Q: Which surface of the target does this binder cover?

A: It covers a patch of strands and loops on a DUF1854 domain-containing protein from the FCB group. All structures and binding effects here come from computed models of the complex, not from measurement.

Q: The target sequence is: MNLDAQQIKILKDEQGMKVRLNGETLPVDKVALAFPQSDPDRYVGLLDADGHEIGLIENPDKLDKESQDLLDRALREIYFVPTILEIRSVTSRGTSSQWEVVTDDGDRSFKIPDRDALNGSEAPALTITDESGKRYLIPDYWTMAREDREAIRDLLPDKVVRSRARRGARIR

The starting design, a 64-residue minibinder, is: SVDAELRRRLVESVLEDAIRTPSPLEVRIRGLSLLLKFAEDSGDEEATRVLRAAVDRLRAEAAR

This is the structural model for those sequences.
């Protein structure tokens, strides 16, 4: 169902996000973008707990301000990948570690279960997935400050370790 | 024409995104269906044909 943004309201209470439409208030379990890379500012799907679509919002900019802010916050939690600018600490316990970092979207504190949470497929970039599924980006490990690099050296995927030699070979 | 080329590039970008994105299948189908309606209403027959094929493809996937 395509939702008329001028006739709906997004709400949030202690039980979570809800949408008011047609005089009813329905729980929203999940929000998702139809086109997260090519059109990330429009076409927002609202889904219920069974995974069925409640409706689609073509243009969130037409919602009231409170609804826009709630929806934007929910979407940023899913789709915005903060960039780690600085690592304040990484404290290990067994295979897990607690990270305290500074990002381009504020300070973050999170836990990873083991080193598999670090993805180096786009080395020298690192993508870290915390226990909640939230992702964080280090665009180039080798450009980080030495103390930041050393904080996570033992967690690095092999691809990132080997990418240092590739980077050095390109510079003349 | 420049307008036709820009429109074609937008449609191709959206189609690639809808095919490759991890977004829920129902949301992708709904988004493409809305774009299909816009293409039909504007009389853009090439965009209509391409978008209809993509919607049918994703609906077939959803039925599995």
């Amino acid at each position: 169902m395509n939702l008329d943004a001028q006739q709906i309201k997004i709400l949030k209470d202690e039980q979570g996000m809800k949408v008011r439409l047609n005089g009813e208030t329905l729980p929203v379990d999940k929000v998702a973008l139809a086109f997260p890379q090519s059109d990330p500012d429009r076409y927002v799907g609202l889904l219920d707990a069974d995974g069925h679509e409640i409706g689609l919002i073509e243009n969130p900019d037409k919602l009231d301000k409170e609804s826009q802010d709630l929806l934007d916050r929910a979407l940023r939690e899913i789709y915005f990948v903060p960039t780690i600018l600085e690592i304040r600490s990484v404290t290990s316990r067994g295979t897990s570690s607690q990270w305290e970092v500074v990002t381009d979207d504020g300070d973050r504190s999170f836990k990873i279960p083991d080193r598999d949470a670090l993805n180096g497929s786009e080395a020298p970039a690192l993508t870290i997935t915390d226990e909640s599924g939230k992702r964080y980006l280090i665009p180039d490990y080798w450009t980080m400050a030495r103390e930041d690099r050393e904080a996570i050296r033992d967690l690095l995927p092999d691809k990132v370790v080997r990418s240092r030699a590739r980077r050095g070979a390109r510079i003349r | 024409s420049v307008d036709a080329e820009l429109r074609r590039r937008l449609v191709e970008s959206v189609l690639e995104d809808a095919i490759r994105t991890p977004s829920p299948l129902e949301v992708r189908i709904r988004g493409l269906s809305l774009l299909l309606k816009f293409a039909e209403d504007s009389g853009d027959e090439e965009a209509t044909r391409v978008l209809r094929a993509a919607v049918d493809r994703l609906r077939a996937e959803a039925a599995r």

Each mutant is made from the best binder so far, the incumbent, and compared with it. What does Glu26 to Leu do?

A: Predicted binding is about the same, so the incumbent stays. Glu26, in helix 2, lies against target His52 and Glu53 and hydrogen-bonds to the latter's backbone. Leucine only grazes target Gly51, suggesting those contacts are dispensable.

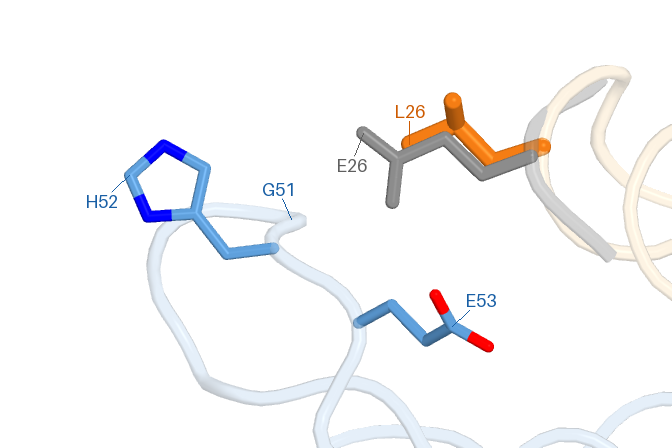
Glu26 to Leu near target Gly51, His52 and Glu53, with the old side chain gray, the new orange and target residues blue. Dashes in these pictures mark polar contacts in a single prediction; a bond that most other predictions lack is treated as absent in the text.

Q: And Leu32 to Ala?

A: This is expected to reduce affinity. Leu32, in helix 2, rests against target Phe35, a ring that alanine is probably too short to cover. The mutant cannot be placed reliably.

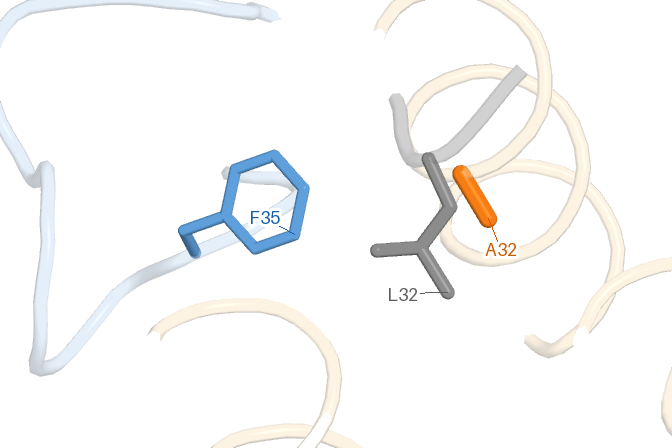
Leu32 to Ala beside target Phe35.

Q: What about Ser13 to Gln with Leu35 to Asp?

A: The pair is predicted to diminish binding, leaving the pose uncertain. Ser13, in helix 1, only brushes target Ser38, while Leu35, in helix 2, meets target Phe35 and Tyr43. A charge against those rings may be costly, but neither mutation is isolated.

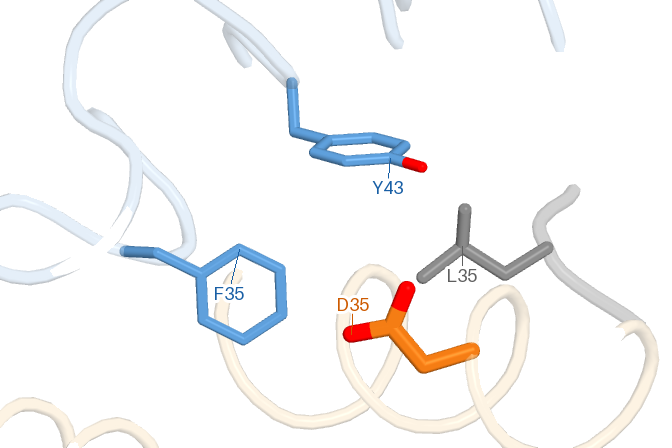
Leu35 to Asp beside target Phe35 and Tyr43.

Q: And Leu35 to Met?

A: Expected affinity hardly changes, and leucine stays. Methionine may offer the same target rings a similar hydrophobic surface, though its placement is doubtful.

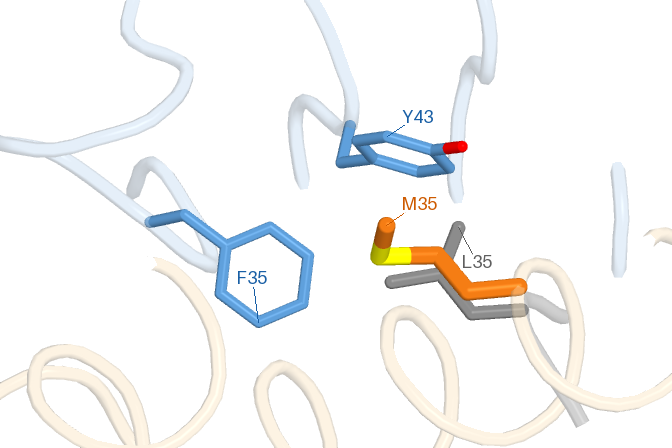
Leu35 to Met beside target Phe35 and Tyr43.

Q: How does Arg30 to Ala fare?

A: It is predicted to bind more weakly. Arg30, in helix 2, touches target Met1 and Leu56 and forms a salt bridge with target Glu53. Alanine cannot make that bridge, but without a dependable pose the cause remains open.

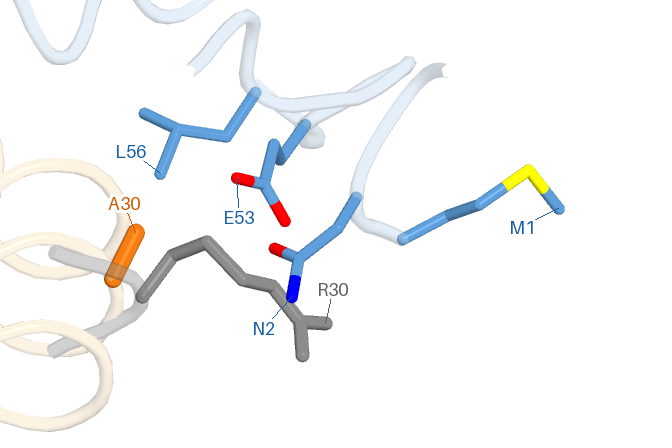
Arg30 to Ala, overlaid on the earlier pose, near target Met1, Glu53 and Leu56.

Q: And Asp17 to Asn?

A: Predicted affinity falls. Asp17, in helix 1, touches target Phe35 and hydrogen-bonds to the target's Gln37 and Ser38 backbone and Ser38 side chain. A neutral amide may hold this loop less well than a carboxylate, though the mutant's pose is unresolved.

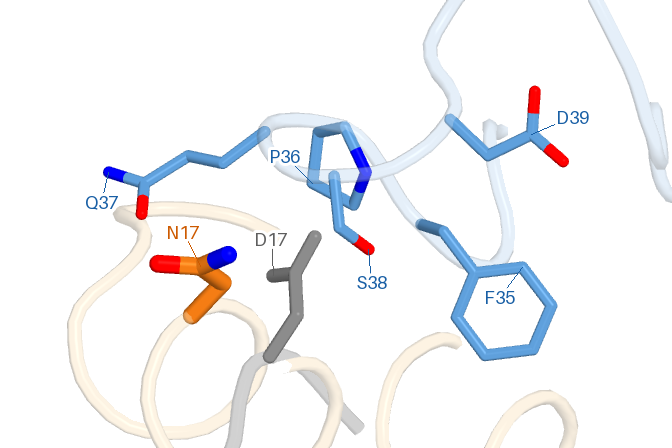
Asp17 to Asn near target Phe35, Gln37 and Ser38.

Q: What about Gly31 to Val?

A: Weaker binding is predicted, with no reliable pose. Gly31, in helix 2, skims target Ala34, Phe35 and Leu56, so there may be no room for a branched side chain.

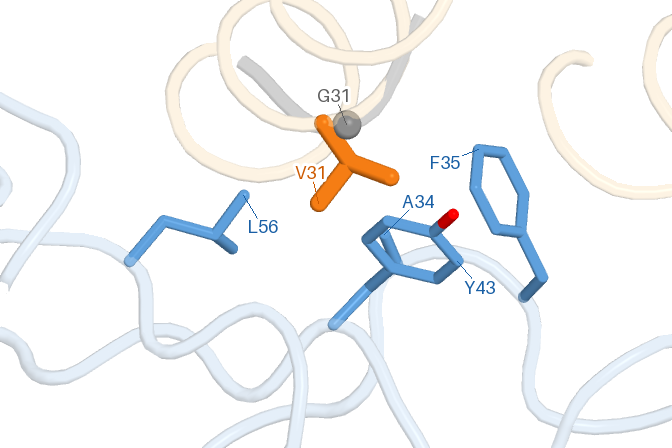
Gly31 to Val, overlaid on the earlier pose, near target Ala34, Phe35 and Leu56.

Q: And Leu34 to Lys?

A: It is expected to reduce affinity. Leu34, in helix 2, lies against target Tyr43 and Glu58. Lysine could in principle pair with the glutamate, but no clear pose emerges, and its charge may fit poorly in this packed spot.

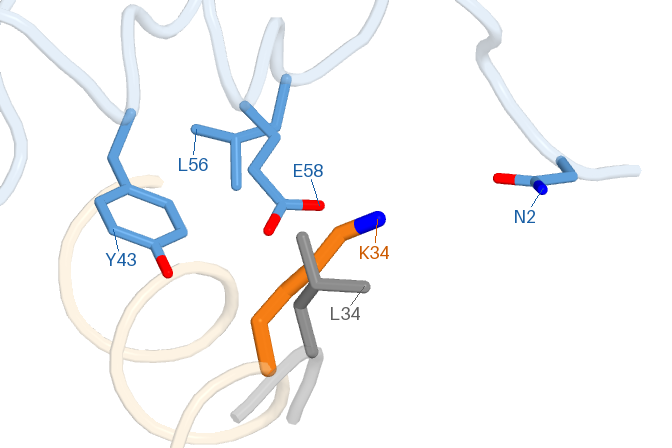
Leu34 to Lys near target Tyr43 and Glu58.

Q: What do Asp17 to Glu and Leu35 to Pro do?

A: Together they are predicted to diminish binding, and the pose is uncertain. Glutamate may overreach the target's Gln37 and Ser38, while proline may distort helix 2 where leucine meets target Phe35 and Tyr43. Either could be responsible.

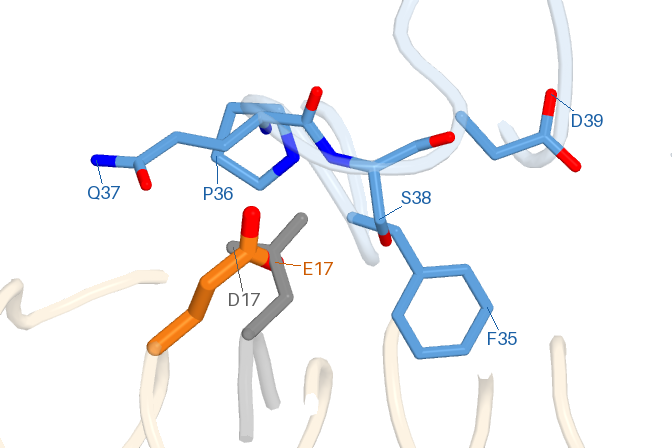
Asp17 to Glu, overlaid on the earlier pose, near target Gln37 and Ser38.

Q: And Phe38 to Lys?

A: This is predicted to boost binding and becomes the incumbent. In helix 2, a ring resting on target Glu58 gives way to a salt bridge, plausibly a better match for an acid. The binder shifts: its Arg9 reaches target Phe35 as Val14 and Asp17 leave that ring, and its Glu5 pairs with target Arg42 but nears the like-charged target Asp39.

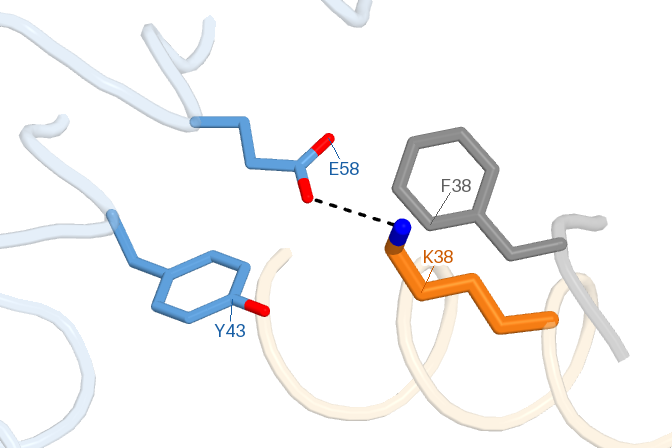
Phe38 to Lys near target Tyr43 and Glu58.

Q: What about Thr21 to Ile with Glu26 to Asp?

A: Predicted affinity is similar, so neither is kept. In the shifted pose, the binder's loop residue Thr21 touches target Tyr79 and hydrogen-bonds to target Arg135; isoleucine touches both without the bond. The shorter Asp26 lets go of target His52 and Glu53.

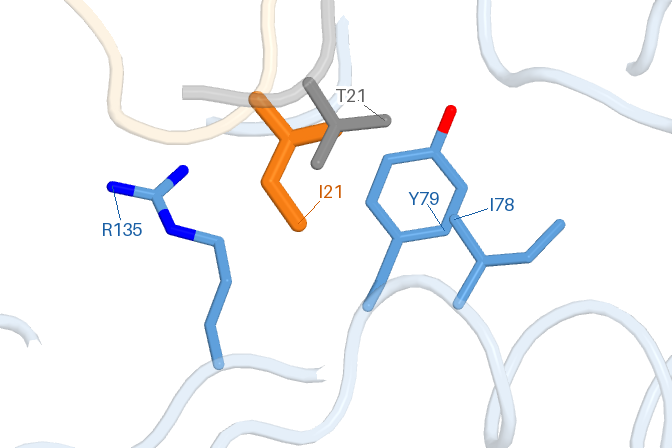
Thr21 to Ile near target Tyr79 and Arg135.

Q: And Pro24 to Ile with Gly31 to Phe?

A: This mutant is predicted to bind far more weakly and has no trustworthy pose. The binder's loop residue Pro24 sits on target Ala32 and Leu47. Isoleucine may disturb that fit, and a ring replacing Gly31 may crowd the interface, but their effects cannot be separated.

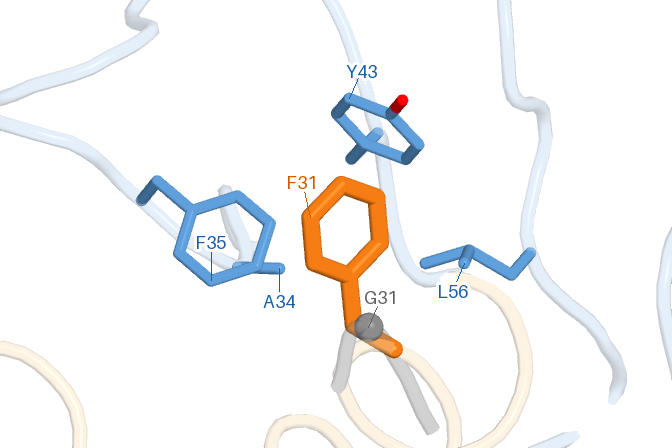
Gly31 to Phe, overlaid on the earlier pose, near target Ala34, Phe35 and Leu56.

Q: How about Lys38 to His?

A: Little change in affinity is expected, and lysine stays. The salt bridge to target Glu58 becomes a hydrogen bond, suggesting that either polar partner serves. The pose shifts, returning binder Val14 and Asp17 to target Phe35.

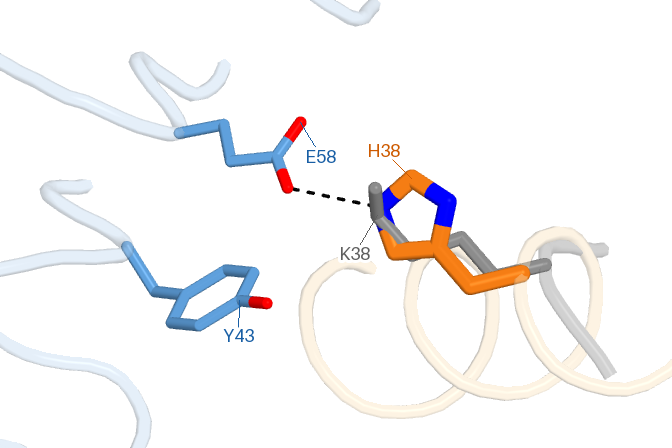
Lys38 to His near target Tyr43 and Glu58.

Q: And Arg9 to Ser with Arg30 to Gly?

A: Predicted binding holds level, and neither is kept. Ser9, in helix 1, loses target Phe35 and a salt bridge to target Asp39, but also escapes the like-charged target Arg42. Gly30 loses the bridge to target Glu53. A shift bringing binder Val14 and Asp17 onto target Phe35 may compensate, so Arg30 is not always needed.

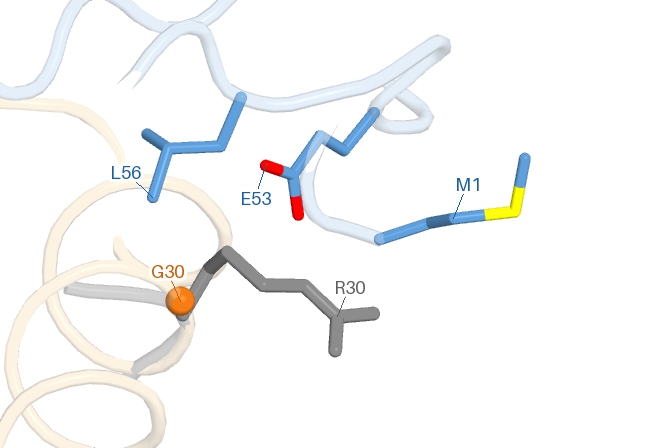
Arg30 to Gly near target Met1, Glu53 and Leu56.

Q: What about Arg8 to His with Ser23 to Met?

A: They are expected to reduce affinity sharply, with no settled pose. Arg8, in helix 1, only grazes target Ser38, whereas Ser23, in the binder's loop, hydrogen-bonds to the backbone of target Leu33. Trading that hydroxyl for bulk is a plausible cause, though not an isolated one.

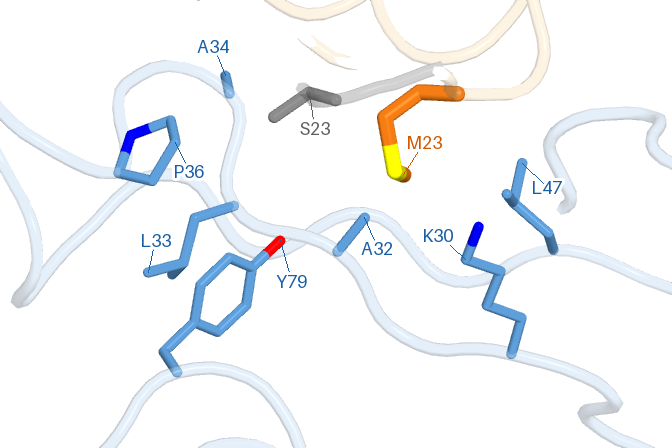
Ser23 to Met, overlaid on the earlier pose, near target Ala32, Leu33 and Ala34.

Q: And Leu34 to Thr with Val50 to Asn?

A: This mutant is predicted to bind more tightly, and both mutations carry forward. Leu34 touches target Asn2, Tyr43, Leu56 and Glu58; threonine keeps the tyrosine and hydrogen-bonds to the asparagine. Binder Val14 and Asp17 shift back onto target Phe35. Position 50, in helix 3, has no lasting target contact either way, but may still contribute.

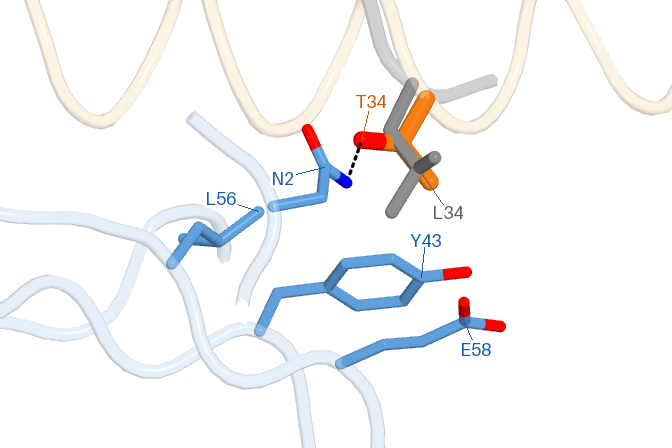
Leu34 to Thr near target Asn2 and Tyr43.

Q: What does Leu32 to Tyr do?

A: It is predicted to diminish binding greatly. Tyrosine still meets target Phe35, but the binder moves: its Val14 loses that ring and its Asp17 loses target Ser38, although its Arg20 gains target Gln37. The larger side chain may pry helix 1 out of place.

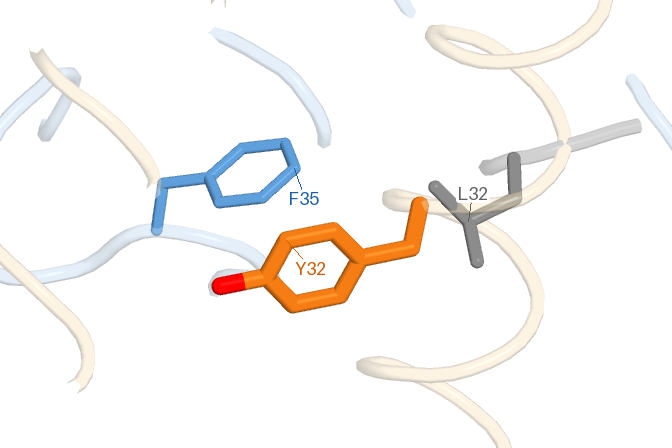
Leu32 to Tyr beside target Phe35.

Q: And Ser23 to Thr with Thr34 to Val?

A: Much weaker binding is predicted. Thr23 keeps the bond to target Leu33, but neighboring binder Pro24 loses target Ala32. Val34 keeps target Tyr43 but lacks the hydroxyl for target Asn2. Either loss could matter.

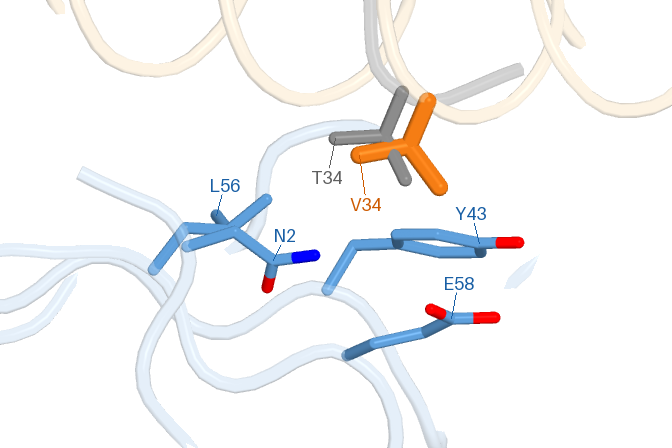
Thr34 to Val near target Asn2 and Tyr43.

Q: What about Val14 to Ile with Leu25 to Ile?

A: The pair is expected to enhance affinity and becomes the incumbent. Position 14, in helix 1, still meets target Phe35, which isoleucine may cover more fully. Position 25, in helix 2, has no stable target contact before or after. The contacts do not settle which mutation helps.

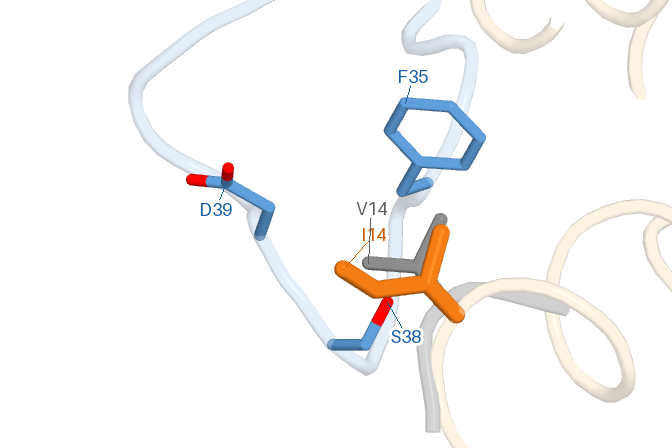
Val14 to Ile near target Phe35, Ser38 and Asp39.

Q: Which design is best overall?

A: That incumbent, which has a confidently modelled interface and is predicted to bind far more tightly than the start. It carries Ile14, Ile25, Thr34, Lys38 and Asn50: SVDAELRRRLVESILEDAIRTPSPIEVRIRGLSTLLKKAEDSGDEEATRNLRAAVDRLRAEAAR

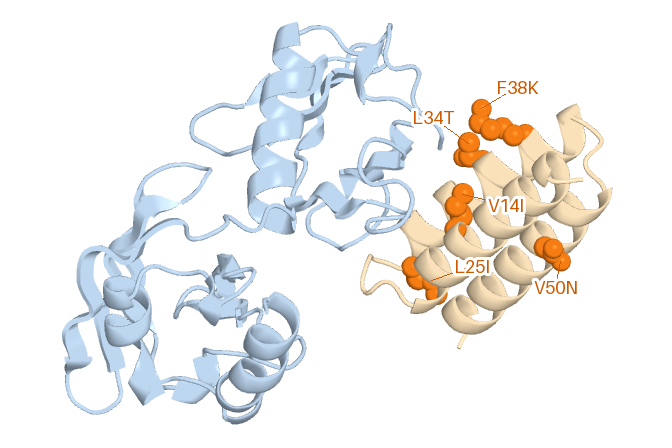
The final complex, with the target pale blue, the binder pale orange and the changed side chains as orange spheres.

Q: What does this target want from a binder?

A: The predictions favor aliphatic side chains around target Phe35, supplied by binder Ile14, Leu32 and Leu35, with methionine apparently tolerated at 35. Binder Pro24 and Val27 cover target Leu47, and glycine suits the close approach at binder position 31.

They also favor matched polar partners: Asp17 for the target's Gln37 and Ser38, Ser23 for the backbone of target Leu33, and lysine or histidine at 38 for target Glu58. Thr34 appears to suit target Asn2, though the evidence for it and Ser23 comes from paired mutations. Binder position 26 is forgiving, and the value of Arg30 depends on context.

In the binder, the predictions argue against alanine or tyrosine at 32, bulk at 31, asparagine at 17 and lysine at 34, and less certainly against aspartate or proline at 35.